# A nanobody against a mixed acidic and hydrophobic surface

A surface that mixes carboxylates with hydrophobic side chains poses an awkward problem. Covering the nonpolar groups is favorable, but doing so can strip water from the neighboring charges, which then need new partners. The site considered here, on a DUF3421 domain-containing protein from Araneoidea spiders, was of this kind, with aspartates scattered among aromatic and aliphatic residues on strands and loops.

Target sequence: MANARRIDPPCSPPDCPWVSMTSSSPKPKNAVYFNGKLHGDEAYIGRVYDDGCYLVGTAIPSKKKCIYLNKRLEIKSTDTYDILTCDCGNPLDFLPMGLDSNLLFVAGGDEDDCLYCSRVVDGENTYYGWADKAINTVYIPRESSVGPNKLKRDFCITDP

Starting nanobody (VHH): ELQLVESGGGLVQAGGSLTVSCAASGFTISNYNMGWSRQAPGKERELVAYIFKWGATIYEDTVKGRFTISRDNAKNTLYLQMNSLKPEDTAMYYCARYSSSGNGENYWGQGTQVTVSG

Here is the predicted structure of the unmutated complex.
């Protein structure tokens, strides 16, 4: 039974649903895109359920995969992942790591721990990964002898 | 009552080894991400070593290969084994329990001094 009816504000920051993807799934047209590329392919925000935890990774729908750093800090790839979408404009942005904000987007974790979405740009390449705010550390699927702490590292935020 | 009590610090010669300990009470250390940070005079506190509740570890670049973080869940105690110590390792070493929700506060011990001479 319906109680009192609420009037929602027009186009408030929307729920940004995760959409399940497999190797046969087309990229959703409302997938969140920040113009990032990874080795020439469009890079999107993805997540993978691995060992009881949702881990943010870099979705590459053109290659039918999401790459991510797992809980053992190993680079993995899978064709079974979620891609981030938004239905009413894009309420998300990126804030340089180190700036204090209560608007951080919780994109992963488990029932006890929050993990945040991160972005690292390395030349022409954009990586999405998970982050631990407590130690300002990002976990991206990047093979390099140089760690990401010398690169621009951003947290994903939501608009109010 | 939540407490983190560091011990085992002291004066050691360069090239030497030292283990510092952090006895935890009021919570179970295996349910939280834990770590060691250090602060030298006139410098900001910096993370040294971190252990996720699920066991993966992370080290600051300058200590990687020389320091080892570990825990004994039965004794509810966090350890930092420090080998090949250098004068630049001289600092107050702090044990920390990190927030699991992202909205809670980190908890810090009082610290134990490590001084590396020579």
């Amino acid at each position: 039974m319906a109680n009192a009816r609420r009037i929602d504000p027009p186009c408030s920051p929307p729920d940004c649903p995760w959409v399940s993807m497999t190797s046969s799934s087309p990229k959703p047209k409302n997938a969140v895109y920040f113009n990032g590329k990874l080795h020439g392919d469009e890079a999107y925000i993805g997540r993978v359920y691995d060992d009881g935890c949702y881990l943010v990774g870099t979705a590459i729908p053109s290659k039918k995969k999401c790459i991510y750093l797992n809980k053992r800090l190993e680079i993995k790839s899978t064709d079974t992942y979620d891609i981030l979408t938004c239905d009413c404009g894009n309420p998300l942005d990126f804030l340089p790591m180190g700036l204090d904000s209560n608007l951080l987007f919780v994109a992963g974790g488990d029932e006890d721990d929050c993990l945040y979405c991160s972005r690292v740009v390395d030349g022409e390449n954009t990586y999405y990964g998970w982050a631990d705010k407590a130690i300002n550390t990002v976990y991206i699927p990047r093979e390099s002898s140089v760690g990401p702490n010398k690169l621009k590292r951003d947290f994903c935020i939501t608009d109010p | 009552e939540l407490q983190l009590v560091e011990s085992g610090g002291g004066l050691v010669q360069a090239g030497g080894s030292l283990t510092v300990s952090c006895a935890a009470s009021g919570f179970t250390i295996s349910n939280y991400n834990m770590g060691w940070s250090r602060q030298a005079p006139g410098k900001e506190r910096e993370l040294v070593a971190y252990i996720f509740k699920w066991g993966a570890t992370i080290y600051e670049d300058t200590v990687k290969g020389r320091f080892t973080i570990s825990r004994d869940n039965a004794k509810n105690t966090l350890y930092l084994q420090m080998n090949s110590l250098k004068p630049e390792d001289t600092a107050m070493y702090y044990c920390a329990r990190y927030s699991s929700s992202g909205n809670g506060e980190n908890y810090w011990g009082q610290g134990t001094q490590v001084t590396v001479s020579g």

Residues are numbered sequentially along each chain, not by an antibody scheme. Binding was never measured, and every structure and effect described here came from a predictive model. In each round, a variant was made from the best design so far and compared with it.

## The patch around target Ile135

The first round made the swap Tyr98Gly in CDR3, removing a ring that rested against target Ala134 and Ile135. Predicted affinity decreased sharply, and the model could not place the nanobody with confidence. Glycine probably left the patch uncovered while also loosening the loop.

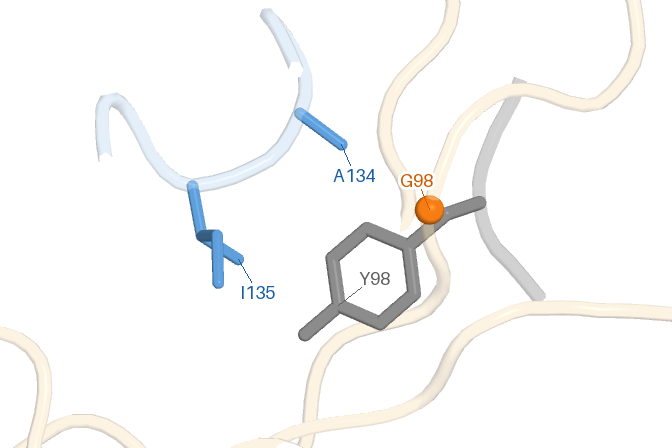
Tyr98Gly beside target Ala134 and Ile135, with the old side chain in gray, the new residue in orange and the target's residues in blue. These views use one predicted model apiece and draw its polar contacts as dashes; only those that persist from model to model count as bonds in the text.

Tyr98Leu put a branched aliphatic group in place of the same ring, next to target Ala134 and Ile135. This variant scored below the starting design, and Tyr98 stayed. No reliable pose emerged, but the milder penalty suggested that hydrophobic bulk could replace part of what the tyrosine supplied.

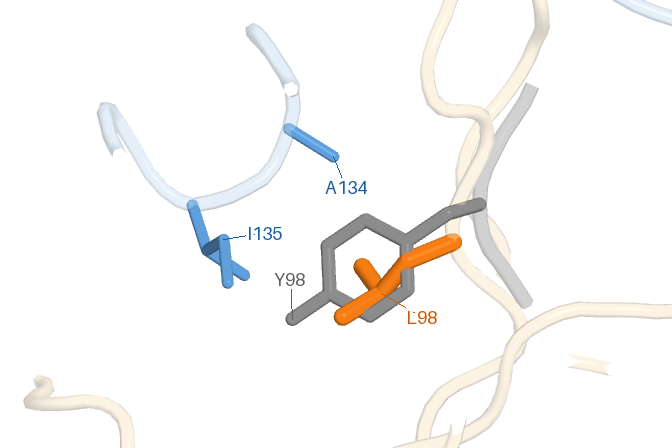
Tyr98Leu, shown with target Ala134 and Ile135.

In CDR2, Tyr50Ala cut back a side chain that hydrogen-bonded to target Asp132 and leaned on Ile135. The calculation disfavored the swap, which was dropped. The binding geometry was left uncertain, although a methyl group could hardly have served both a carboxylate and its nonpolar neighbor as the phenol had.

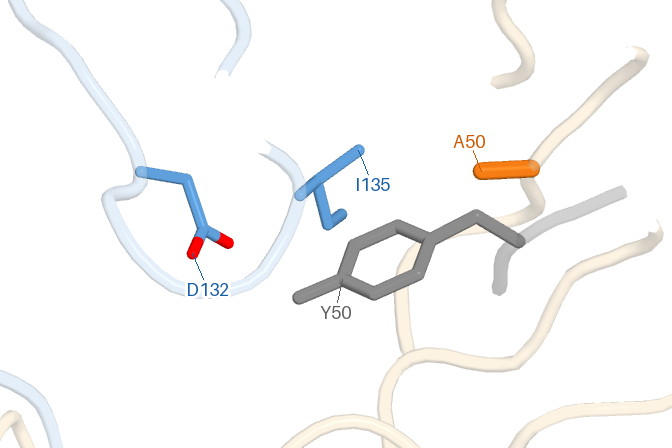
Tyr50Ala, shown with target Asp132 and Ile135.

## Around target Cys114 and Tyr139

Ser101Met lengthened a CDR3 residue that only grazed target Cys114 and Tyr116. Predicted affinity was essentially unchanged, so serine remained. Methionine brushed the same residues along with target Asp112 and Asp113, apparently without burying enough surface to matter.

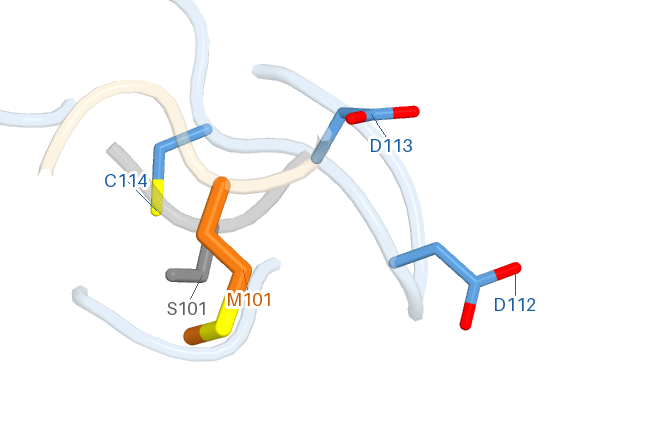
Ser101Met near target Asp112, Asp113 and Cys114.

Phe52Tyr added a hydroxyl to a CDR2 ring that lay against target Trp130 and Tyr139. The predicted effect was positive, and the variant became the best design so far. The tyrosine both contacted and hydrogen-bonded to target Asp132 and Tyr139, while binder Lys53 gained a salt bridge to target Asp112. A hydroxyl can donate and accept hydrogen bonds at once, which probably suited this pair of polar partners.

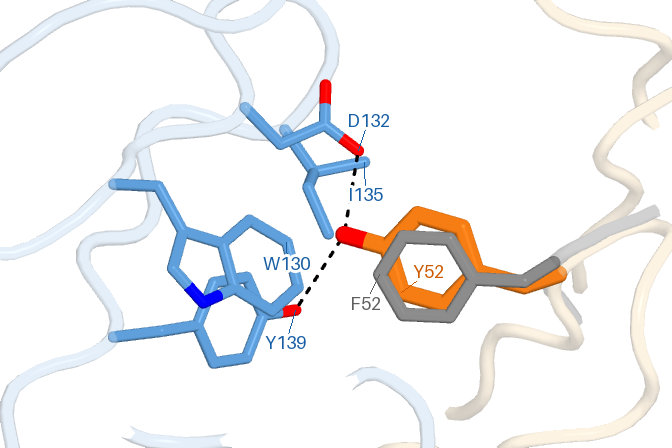
Phe52Tyr among target Trp130, Asp132, Ile135 and Tyr139.

The next round, Gly102Pro, replaced a CDR3 glycine in faint contact with target Lys133. By the model, this nanobody was more likely to bind, and the proline was carried forward. Both Pro102 and binder Ser100 settled against target Cys114, although the salt bridge from Lys53 to target Asp112 and a backbone hydrogen bond from Ser101 to target Tyr116 disappeared. Closer packing and a stiffer loop may have outweighed those losses.

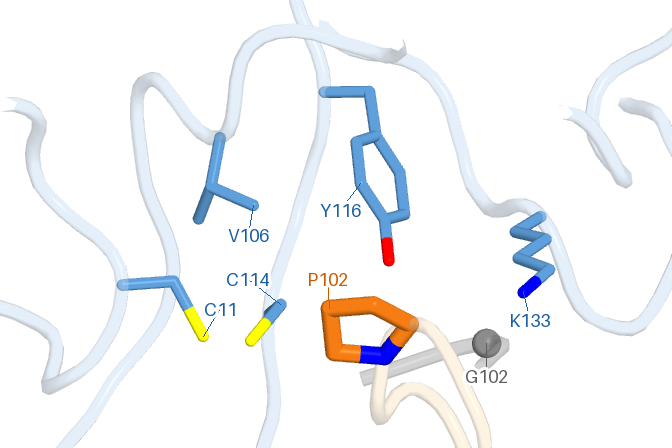
Gly102Pro, with the old binder laid onto the new pose, near target Val106, Cys114, Tyr116 and Lys133.

## The backbone of target Lys71

Trp54Phe changed a CDR2 residue that lay along target Lys71 and hydrogen-bonded to its backbone. The variant scored far below the best design so far and was set aside. It had no dependable pose to inspect, but phenylalanine lacks the indole NH, the likely donor in that bond.

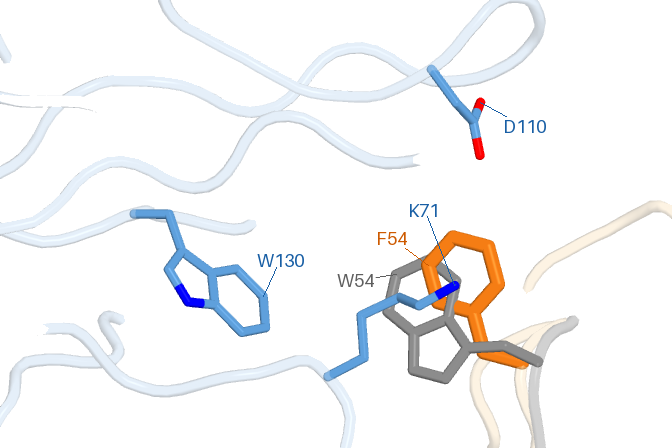
Trp54Phe, shown with target Lys71, Asp110 and Trp130.

Trp54Tyr offered target Lys71 a phenol in place of the same indole. The predicted effect was strongly negative, so Trp54 was retained. Again the complex could not be modelled confidently. Since tyrosine also carries a donor, the position seemed to need the size of the indole, the exact placement of its NH, or both.

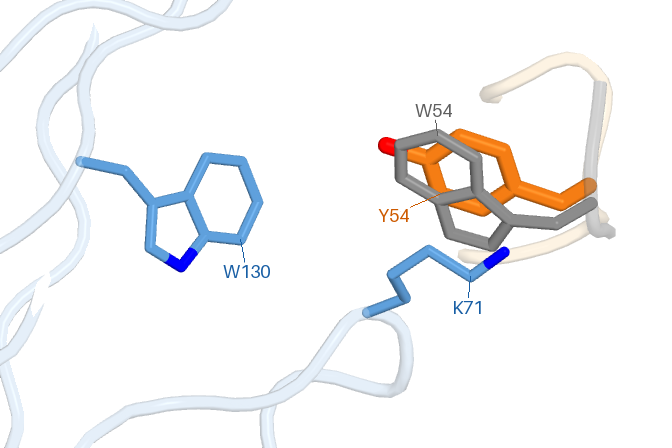
Trp54Tyr, shown with target Lys71 and Trp130.

## Target Asp132 and its neighbors

Tyr52Phe removed the hydroxyl that linked the binder to target Asp132 and Tyr139, this time with Pro102 present. Predicted affinity decreased steeply, and tyrosine kept its place. The phenyl ring returned to target Trp130 and Tyr139, while binder Ser100 traded its packing against target Cys114 for a hydrogen bond to that residue's backbone. This reversal supported the view that the hydroxyl's bonds mattered.

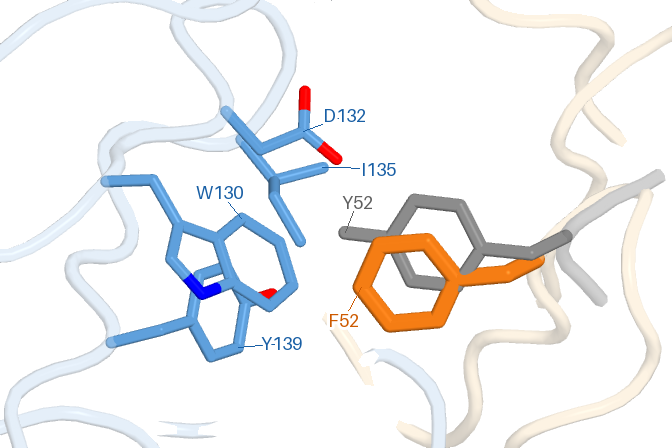
Tyr52Phe among target Trp130, Asp132, Ile135 and Tyr139.

Tyr50Glu placed a carboxylate where the phenol had met target Asp132 and Ile135. The swap was heavily disfavored by the calculation and went no further. With no trustworthy pose, the cause could only be inferred: the ring was gone, and two negative charges may have faced each other.

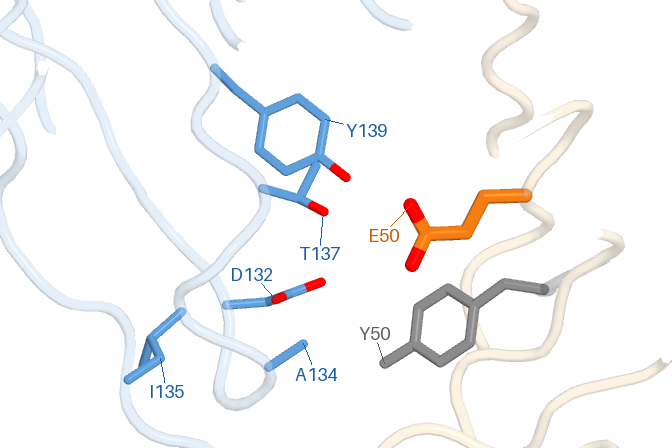
Tyr50Glu near target Asp132, Ala134, Ile135, Thr137 and Tyr139.

Ser100Asn altered a CDR3 residue that sat against target Asp113 and Cys114 and hydrogen-bonded through its backbone to Tyr116. Predicted affinity increased, and Asn100 joined the best design so far. Its side chain hydrogen-bonded to target Asp132 and the backbone of Lys133 and Ala134. The residue also nestled against target Tyr116 and Asp132, with its own backbone bonded to Asp113 and Tyr116.

Alongside it, binder Ser101 gained backbone bonds to target Asp113 and Lys133, while binder Lys53 lost its salt bridge to Asp113. The amide, with more reach and more bonding groups than a hydroxyl, probably tied the loop to both stretches of the target.

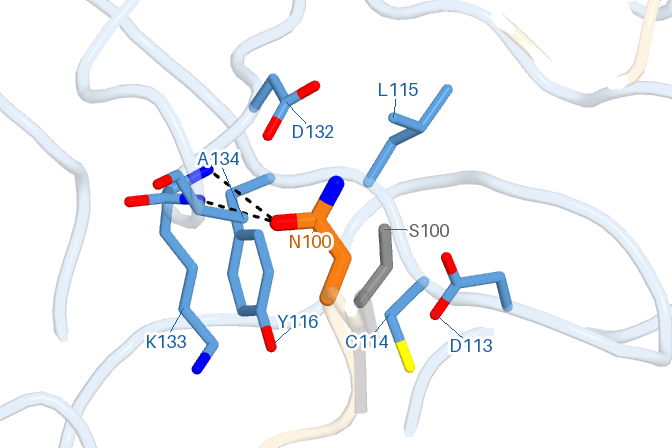
Ser100Asn with target Asp113 to Tyr116 and Asp132 to Ala134.

Tyr52Asn exchanged the phenol that engaged target Asp132 and Tyr139 for a short amide. The model judged this variant much less likely to bind, and it was discarded. Asn52 bonded instead to the backbone of target Lys71, and binder Trp54 lost its own bond there and met target Cys53. Contacts in CDR3 were lost too, suggesting that a polar group without the ring's reach let the interface shift.

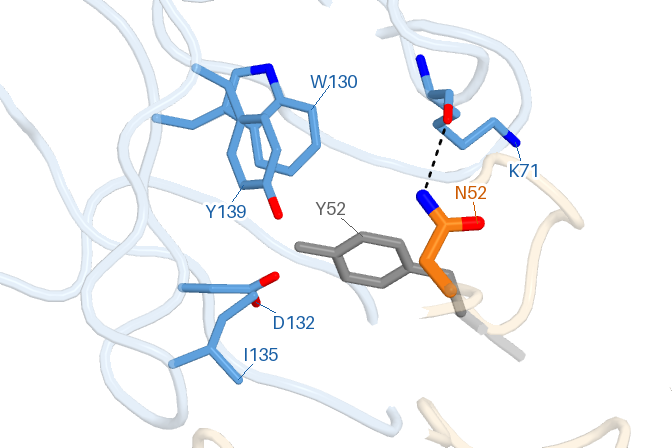
Tyr52Asn, shown with target Lys71, Trp130, Asp132, Ile135 and Tyr139.

Tyr50Arg brought a positive charge to the position whose tyrosine covered target Asp132 and Ile135 and hydrogen-bonded to the aspartate. It scored far below the best design so far, which stood unchanged. No convincing complex was found; perhaps the long side chain could not fit its guanidinium where the ring had been.

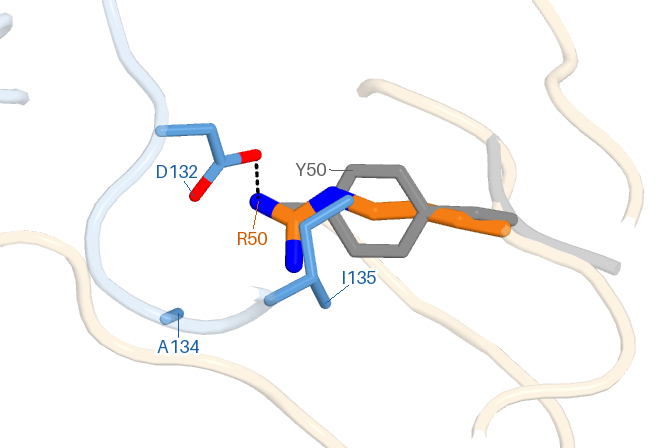
Tyr50Arg near target Asp132, Ala134 and Ile135.

Ser101Ala took the hydroxyl from a residue whose backbone now bonded to target Asp113 and Lys133. The predicted effect was neutral, and the swap was not adopted. Alanine kept the bond to Lys133 but not the one to Asp113, so neither that lost bond nor the hydroxyl appeared essential.

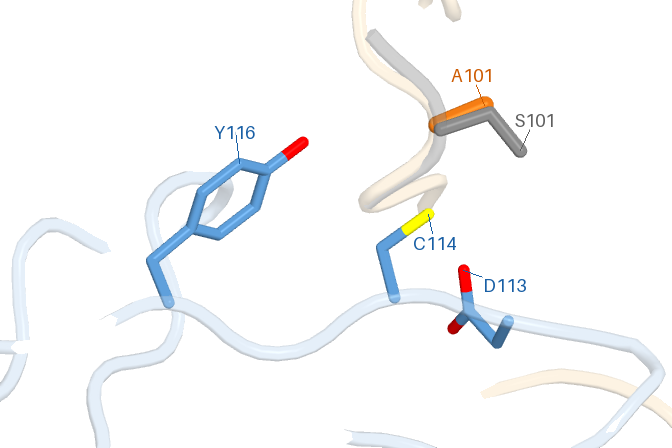
Ser101Ala near target Asp113, Cys114 and Tyr116.

With Tyr50Lys, a flexible amine replaced the phenol beside target Asp132 and Ile135. A large decrease in predicted affinity followed, leaving Tyr50 in place. Lysine did form a salt bridge with Asp132 and still touched Ile135. However, binder Asn100 and Ser101 lost their backbone bonds to target Asp113, and Pro102 came away from target Cys114, even as other hydrogen bonds appeared. The ion pair probably could not repay the cost of desolvating the amine and losing the ring.

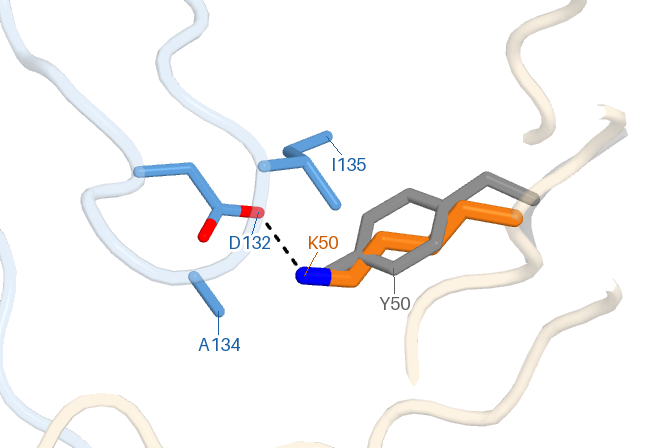
Tyr50Lys near target Asp132, Ala134 and Ile135.

## The flanks and center of the site

One round combined Ala56Gln in CDR2 with Ser101Leu in CDR3. The alanine had only skimmed target Lys71, while the serine's backbone bonded to target Asp113 and Lys133. The calculation favored the pair, and both were carried forward. Gln56 lay against target Arg72 and Leu73, Leu101 preserved both backbone bonds, and binder Asn100 gained contact with target Cys114. The longer reach of glutamine offered a plausible explanation, but neither swap was tested alone, so neither could be given the credit.

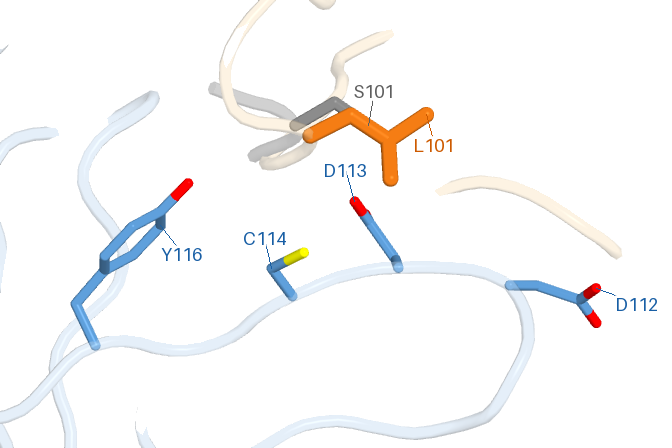
Ser101Leu, shown with target Asp112, Asp113, Cys114 and Tyr116.

Ser99Leu enlarged a CDR3 residue that made only glancing contact with target Asp113 and Ala134. This variant was less likely to bind, by the model, and serine was kept. Leucine itself scarcely reached Ala134. Binder Lys53 regained its salt bridge to target Asp113, but Asn100 gave up its backbone bonds to target Asp113 and Tyr116 for one to Cys114, and no longer rested on Tyr116. The added bulk seemed to displace its neighbor.

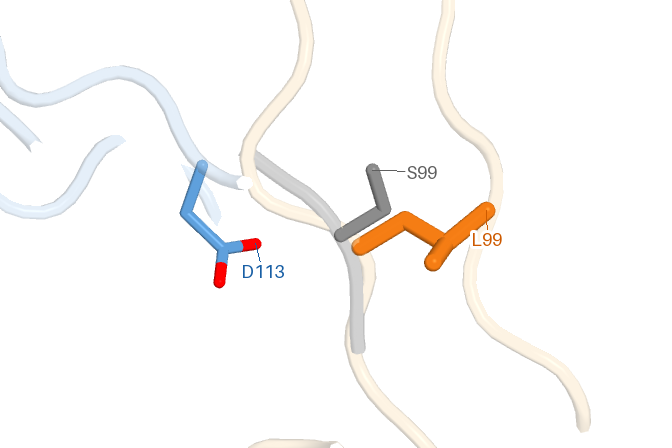
Ser99Leu beside target Asp113.

Tyr52Val substituted a small, branched side chain for the ring bonded to target Asp132 and Tyr139. The calculation strongly disfavored it, and the tyrosine stayed. Valine hardly reached Tyr139. Binder Trp54 lost its bond to target Lys71 and moved against target Cys53 and Leu55, while binder Tyr98 parted from target Ile135. As with asparagine, shortening this side chain appeared to unsettle contacts well beyond it.

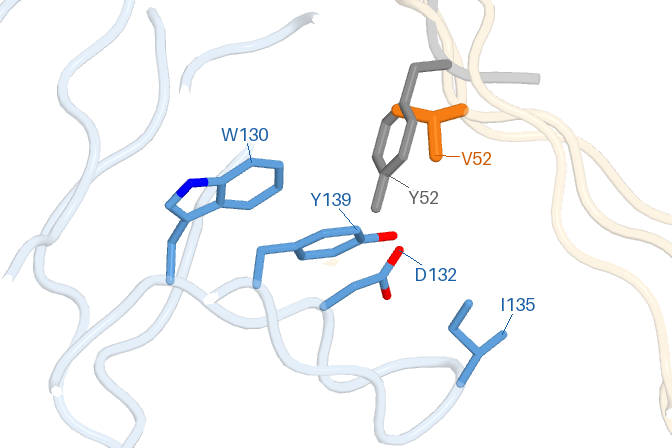
Tyr52Val among target Trp130, Asp132, Ile135 and Tyr139.

## The interface as a whole

The best design overall carried Phe52Tyr, Ala56Gln, Ser100Asn, Ser101Leu and Gly102Pro, and its predicted affinity was far above that of the starting nanobody. Its interface was modelled with confidence.

Final sequence: ELQLVESGGGLVQAGGSLTVSCAASGFTISNYNMGWSRQAPGKERELVAYIYKWGQTIYEDTVKGRFTISRDNAKNTLYLQMNSLKPEDTAMYYCARYSNLPNGENYWGQGTQVTVSG

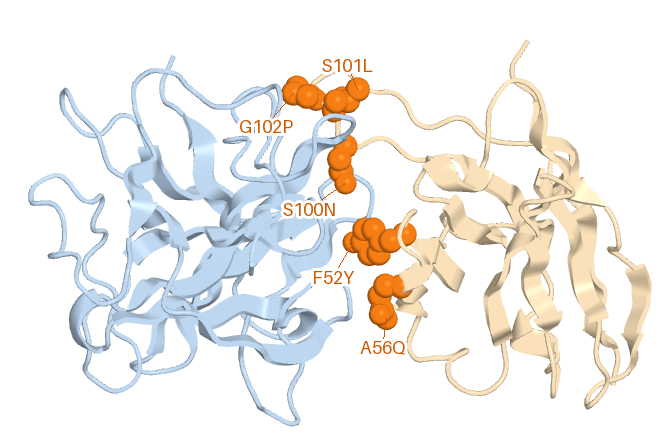
The whole final complex, with the target in pale blue, the binder in pale orange and the side chains that differ from the start as orange spheres.

The predictions favored a binder that surrounded target Asp132 with neutral hydrogen-bonding groups: tyrosines at positions 50 and 52 and asparagine at 100. They also favored tryptophan at 54, against target Lys71, and tyrosine at 98, over target Ala134 and Ile135. Binder Leu47 and Ile58 added nonpolar contacts and Lys53 paired with target Asp110, though these positions were never varied.

In CDR3, the model preferred proline to glycine at 102, where the final contact was a backbone bond to target Lys133, and serine to leucine at 99. Position 101 worked mainly through its backbone and tolerated several side chains, with leucine favored in combination with Gln56.

The swaps to avoid, by these predictions, were those that shrank the aromatic residues, removed their hydrogen-bonding groups, or put a charge of either sign at position 50. Although the site was acidic, its center was best matched in the model by side chains that combined close packing with a well-placed neutral donor.